Interviewer: A tryptophan on a strand of Dictyostelium discoideum stalk-specific protein B marks this site, where a 72-residue helical minibinder sits.

Target: SFPYQCGPYSCQFGQVCRIDNGVSNCIPINDCHEVSLSTKVVGTWVDGSRGNKRFTQYDITITNNLNTNIKQIYIATDYTLRLRDHSNNSIWNVNLLPNGILTLPSYQPSINAHASFTFGLIIEGTQPANLNVLSVSF

Starting binder: GSVTHEDLPNFMAKMRQRLLARLAGNPKAASKALEEIRKDNAGAMDRLEDMTPAQFEEFKRNVEAKVERLIQ

Predicted complex (target, then binder):
């Protein structure tokens, strides 16, 4: 949620906390070219055992556009993250914090320069969840 | 019976858990192994409507064998 504490600064809605070797700045989200998020539909189906609700599986890819490693990333979610449930069957390869922020799982300490990292989710409906980079550290 | 779409995510979750139980202390190996089975998951999801139960069981056996090789 906002404001988001970014070292000595408070980042507002529409800003990203950019931490460059410990130096914090709040920058407009449209200026954050260090990292890209992309979403791909893997499949969609109707589940009769869950009231004939429609679910969609997505692959979400984080791409590091930097020449150095991303050490940490936080991704804000909102009410559109309509997870089928909160089990590892429905969200995986990512750490969903109690406050609704996504971050790298403990076994993935960084994203190497120019590499990508993909996690998965199953959500109700066919509309992608709103996912926004909140903070990136490199 | 028939193969439901829910059966694939449930199976894949078991496979990810098995990989991580052995490989979480080796991030490079874990990352590579998880990416390999992510591709298997996507491929199977794409074909799932046309799979017979026997074909789905064969897919599961193939992924299980791959996981066992990856954790050795």
């Amino acid at each position: 949620s906002f404001p988001y504490q970014c070292g000595p600064y408070s980042c507002q809605f529409g800003q990203v906390c950019r931490i460059d070797n410990g130096v914090s700045n709040c920058i407009p989200i449209n200026d954050c070219h260090e990292v890209s998020l992309s979403t791909k539909v893997v499949g969609t189906w109707v589940d009769g055992s869950r009231g004939n609700k429609r679910f969609t599986q997505y692959d979400i890819t984080i791409t590091n556009n930097l020449n150095t490693n991303i050490k940490q990333i936080y991704i804000a979610t909102d009410y559109t993250l309509r997870l089928r449930d909160h089990s590892n069957n429905s969200i995986w390869n990512v750490n969903l914090l109690p406050n609704g922020i996504l971050t790298l799982p403990s076994y993935q300490p960084s994203i190497n320069a120019h590499a990508s990292f993909t996690f998965g989710l199953i959500i109700e409906g066919t509309q992608p969840a709103n996912l926004n980079v909140l903070s990136v550290s490199f | 019976g028939s193969v439901t779409h829910e059966d694939l995510p449930n199976f894949m979750a078991k496979m990810r858990q098995r990989l991580l139980a052995r490989l979480a202390g080796n991030p490079k190996a874990a990352s590579k192994a998880l990416e390999e089975i992510r591709k298997d998951n996507a491929g199977a999801m794409d074909r799932l409507e046309d799979m017979t139960p026997a074909q789905f069981e064969e897919f599961k056996r193939n992924v299980e064998a791959k996981v066992e090789r990856l954790i050795q």

How are edits judged?

Designer: The structures, and whether an edit strengthens, weakens or maintains binding, are computed, not measured.

Interviewer: Take L20R with R38S. In binder helix 1, L20 touches target Y107; in helix 2, R38 lies against target T118 and forms a salt bridge with D59.

Designer: This mutant is predicted to bind far worse, with no reliable placement. Losing the charge pair is a plausible cause, though neither edit is isolated.

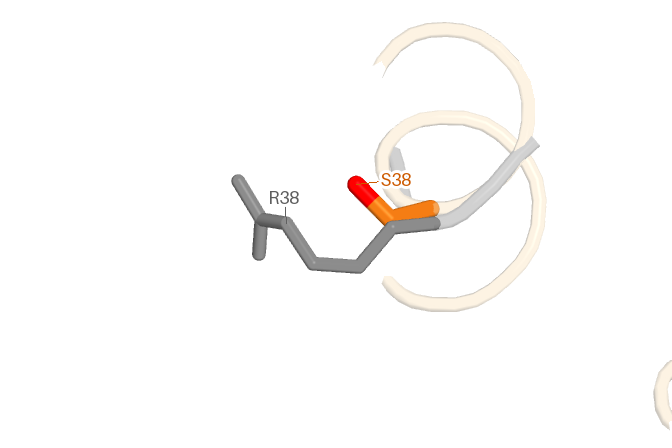
R38S, with the old binder overlaid on the new pose: old side chain gray, new orange, and no target residue (otherwise blue) within drawing range. These views use one predicted model apiece and draw its polar contacts as dashes; a bond that most other predictions lack is treated as absent in the text.

Interviewer: What about A30L and A42V in helix 2? A30 has no steady partner, and A42 grazes the target's V42.

Designer: The pair comes out slightly ahead in the prediction and becomes the current lead. L30 reaches target Y107, and the new valine meets target V42, probably burying more hydrophobic surface.

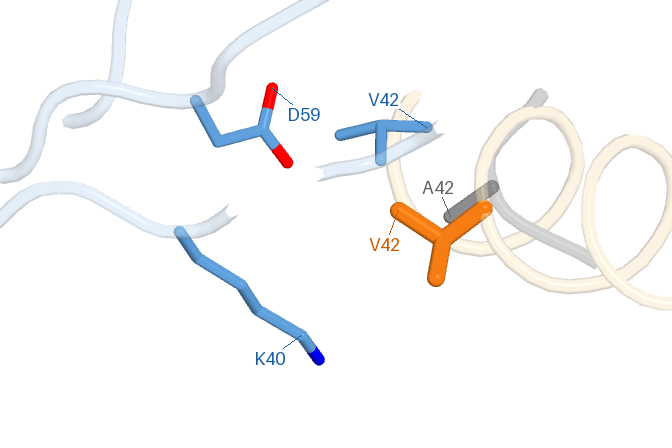
A42V beside target K40, V42 and D59.

Interviewer: And R16V with L20V? These helix 1 residues rest on target W92 and Y107, respectively.

Designer: They are predicted to destabilize the complex greatly. No dependable pose emerges; valines may be too short to reach those rings, and they suit helices poorly.

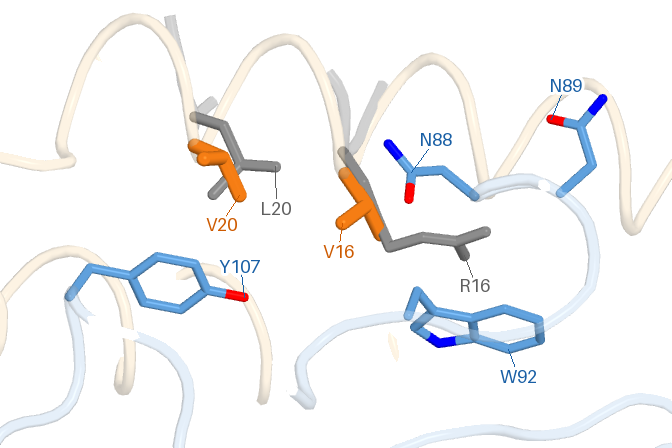
R16V and L20V near target N88, N89, W92 and Y107.

Interviewer: How do N10D and L20K fare? Binder N10 brushes target N89, while L20 leans on Y107.

Designer: The mutant is predicted to bind slightly better and is now the current lead. D10 still brushes N89, K20 skims target N88 and Y107, and binder P27 settles against Y107. These contacts don't clearly explain the gain, but leucine seems dispensable here.

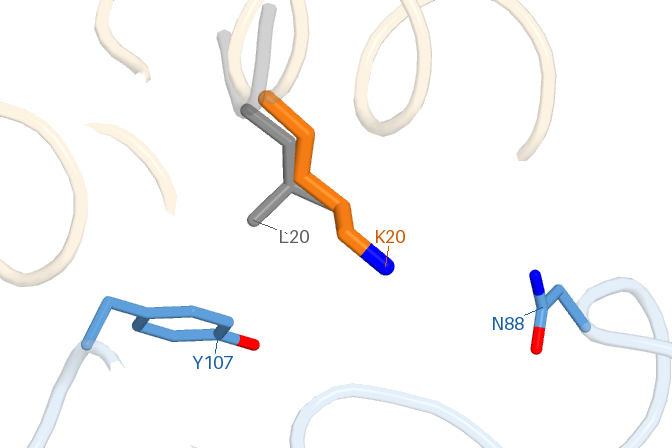
L20K beside target N88 and Y107.

Interviewer: Consider E6M with R38N. E6, in helix 1, sits against the target's similarly charged D47, and R38 pairs with D59.

Designer: Binding is much less likely, by the model, and the pose is uncertain. Any relief from charge repulsion is perhaps outweighed by losing the salt bridge.

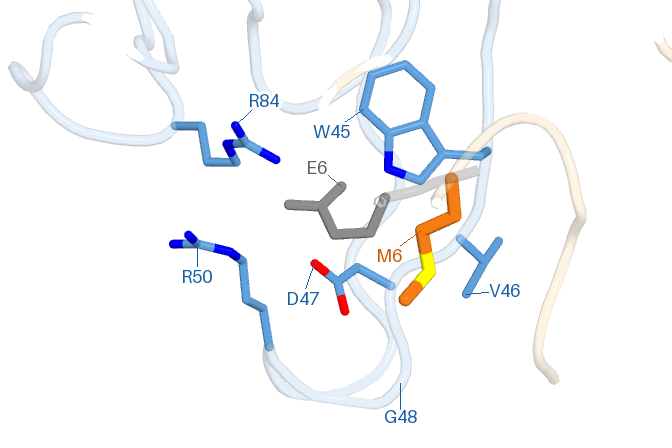
E6M near target W45, D47, R50 and R84.

Interviewer: Suppose E6M comes with R38V, changing those same neighbors of D47 and D59?

Designer: That falls far behind in the prediction, without a settled pose. Valine, like asparagine, lacks arginine's reach and charge, suggesting a shared cause, although E6M could contribute to both results.

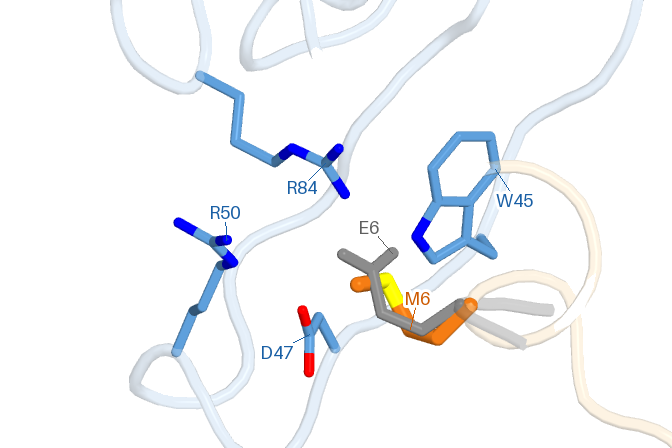
E6M among target W45, D47, R50 and R84.

Interviewer: What of P9F and R16K in helix 1? P9 touches target W45, the strand tryptophan, and I122; R16 lies on W92.

Designer: Together they are predicted to be very harmful. F9 keeps proline's partners and adds target R84 and N89, and K16 still meets W92. However, binder A13 and R38 lose packing against N89 and D59, so the bulky ring may shift the helices.

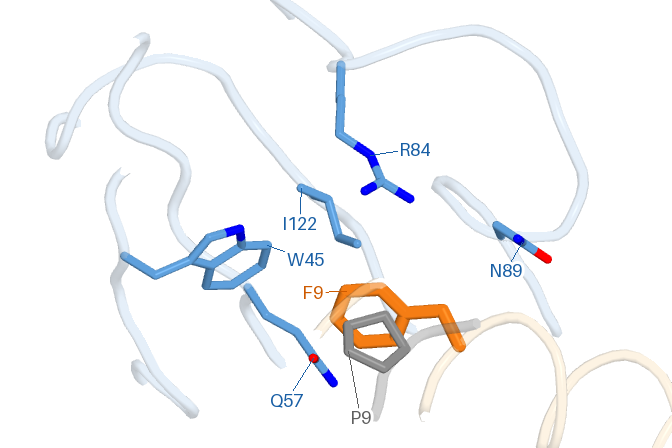
P9F amid target W45, Q57, R84, N89 and I122.

Interviewer: And R16V with S31L? R16 covers W92, while S31 in helix 2 hydrogen-bonds to target Q108 and the Y107 backbone.

Designer: This mutant is predicted to bind much worse. It cannot be placed reliably, possibly because leucine cannot make serine's side-chain hydrogen bonds and valine offers W92 less surface.

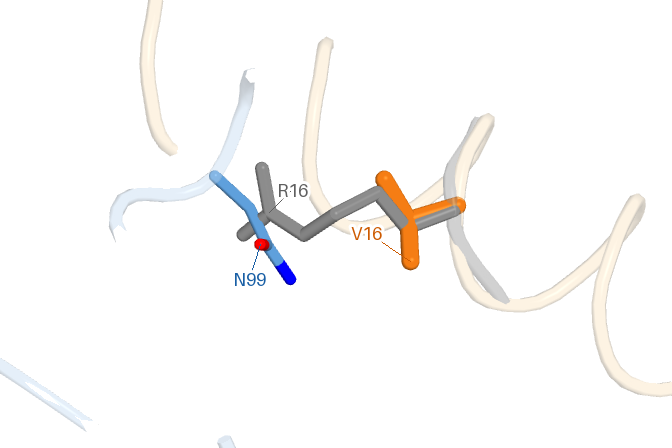
R16V and target N99, with the old binder overlaid on the new pose.

Interviewer: Take E6K and V42M. E6 adjoins target D47, and binder V42 meets the target's V42.

Designer: The mutant comes out behind in the prediction. K6 still touches D47, now with opposite charge, but M42 only grazes target K40 and D59. Losing the snug valine pairing may cost more than the charge reversal offers.

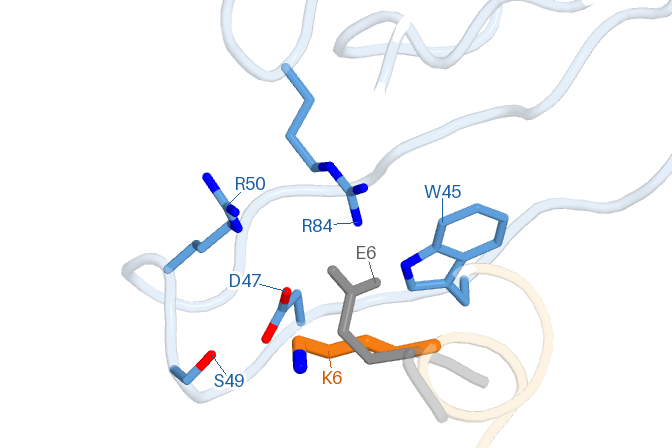
E6K near target W45, D47, R50 and R84.

Interviewer: What happens with H5M, P9W and V42R? H5 in helix 1 touches target W45, P9 touches W45 and I122, and binder V42 meets its target namesake.

Designer: They are predicted to destabilize the complex severely. With no trustworthy pose, I can only suspect crowding near W45 and a charge ill-suited to a hydrophobic contact.

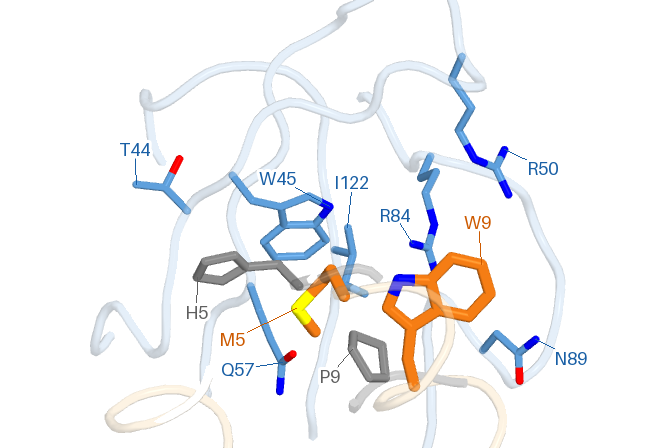
P9W and H5M around target W45, Q57, N89 and I122.

Interviewer: How about E6M with R16M, where the old residues contact target D47 and W92?

Designer: By the model, this mutant is far less likely to bind, and its position is unresolved. Arginine's flat, charged tip may suit tryptophan better than methionine does, but E6M could also be responsible.

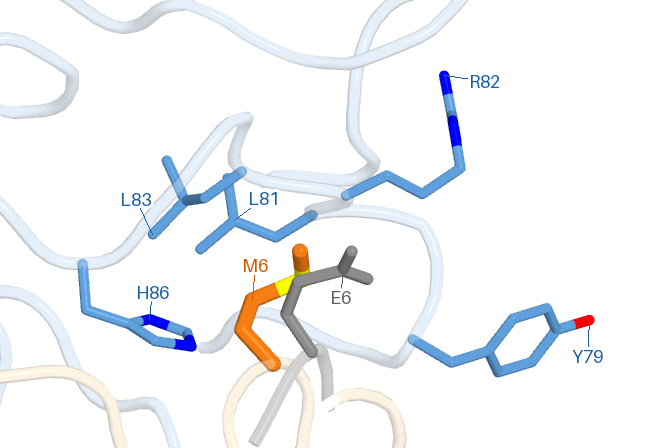
E6M with target Y79, L81, R82, L83 and H86, the old binder overlaid on the new pose.

Interviewer: Consider P9V, N41H and D50G. P9 touches W45 and I122, N41 in helix 2 skims target Q57, and D50, in a binder loop, has no steady partner.

Designer: The trio is predicted to bind better, giving a new current lead. V9 keeps proline's contacts, H41 hydrogen-bonds to Q57 and rests on target W92, and G50 stays unengaged. Binder D10 also gains a hydrogen bond to N89. Histidine's polar ring plausibly suits both its partners, though the credit cannot be divided.

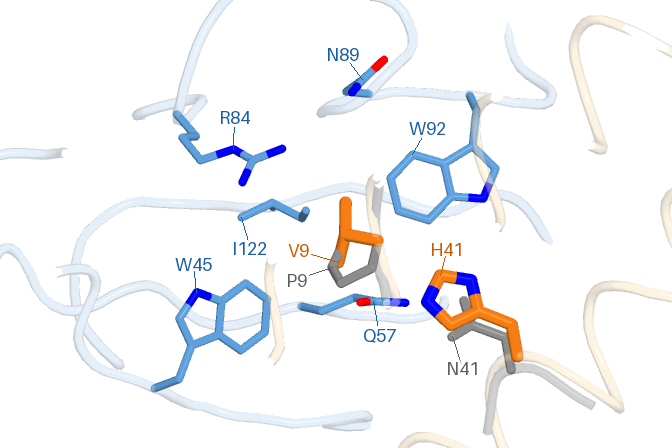
P9V and N41H among target W45, Q57, W92 and I122.

Interviewer: And H5E with H41L? H5 lies against W45; H41 engages Q57 and W92.

Designer: The prediction puts this far behind. E5 still touches W45, but L41 trades its partners for target V42, and binder E6 loses a hydrogen bond to W45. Hydrophobic contact apparently cannot replace those interactions.

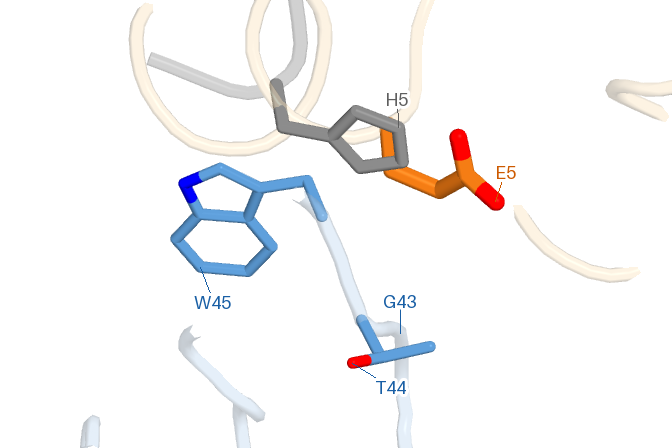
H5E beside target G43, T44 and W45.

Interviewer: What about E6Q and R38Y? E6 hydrogen-bonds to W45 beside D47, while R38 pairs with D59 and touches T118.

Designer: They are predicted to be highly harmful. Q6 hydrogen-bonds to target R50 and R84, and Y38 to Q57 and D59, yet binder V9 leaves W45 and I122. The new bonds seemingly cannot repay the lost salt bridge and packing.

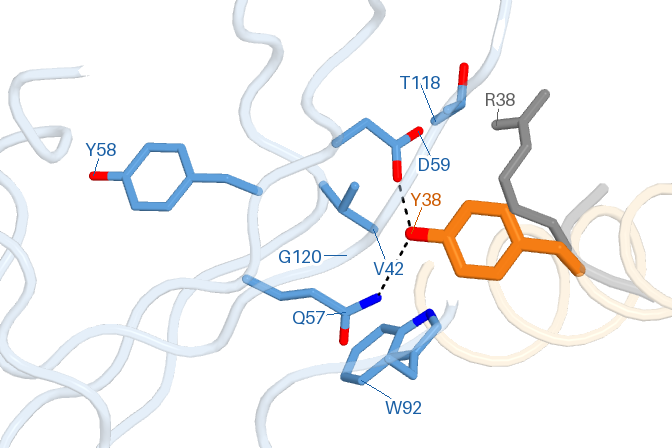
R38Y amid target Q57, D59, W92 and T118.

Interviewer: Take D10E with R38V. D10 hydrogen-bonds to target N89, and R38 contacts D59 and T118.

Designer: Much worse binding is predicted. E10 finds no steady partner, and V38 scarcely reaches D59. Both polar links disappear, which probably explains the drop.

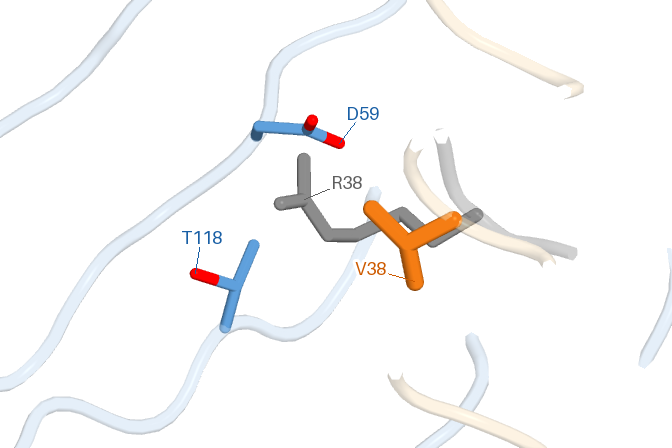
R38V beside target D59 and T118.

Interviewer: And H5W, E6W and L34W? H5 and E6 contact W45, E6 also D47, and L34 in helix 2 leans on target Y107.

Designer: This mutant lands far behind in the prediction. No convincing pose appears, perhaps because the tryptophans are too bulky for the helices to seat.

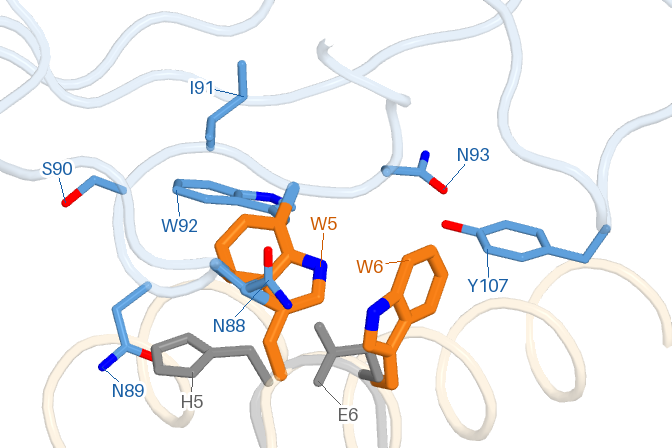
H5W and E6W with target N88, N89, W92 and Y107, the old binder overlaid on the new pose.

Interviewer: Which design is best overall?

Designer: The one carrying P9V, N10D, L20K, A30L, N41H, A42V and D50G. It is predicted to bind far better than the start, with a confidently modelled interface.

Its sequence: GSVTHEDLVDFMAKMRQRLKARLAGNPKALSKALEEIRKDHVGAMDRLEGMTPAQFEEFKRNVEAKVERLIQ

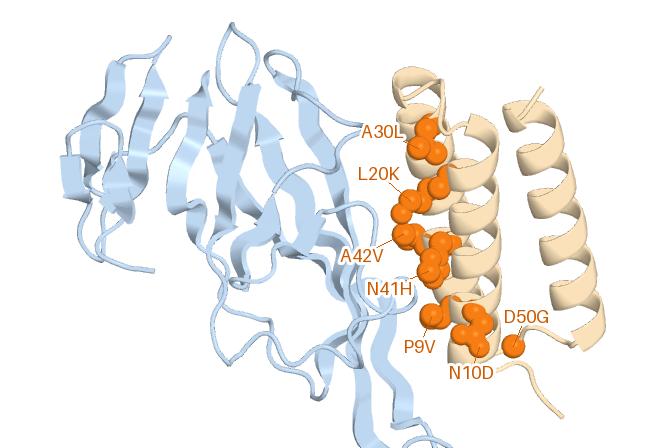
The whole final complex, target pale blue and binder pale orange, with side chains changed from the start as orange spheres.

Interviewer: What does this target want from a binder?

Designer: The predictions favor arginine at binder position 38 for target D59, arginine at 16 for W92, and histidine at 41 between Q57 and W92. Around target W45, they favor binder H5, a compact residue at 9 and a hydrogen-bonding E6, despite nearby D47. Binder leucines at 30 and 34 cover Y107, valine at 42 meets target V42, and the binder's short, polar D10 and S31 hydrogen-bond to N89 and Q108.

They disfavor replacing either arginine, adding large rings near W45, or putting long side chains at binder position 42. Since every mutant combines edits, these individual preferences remain inferences.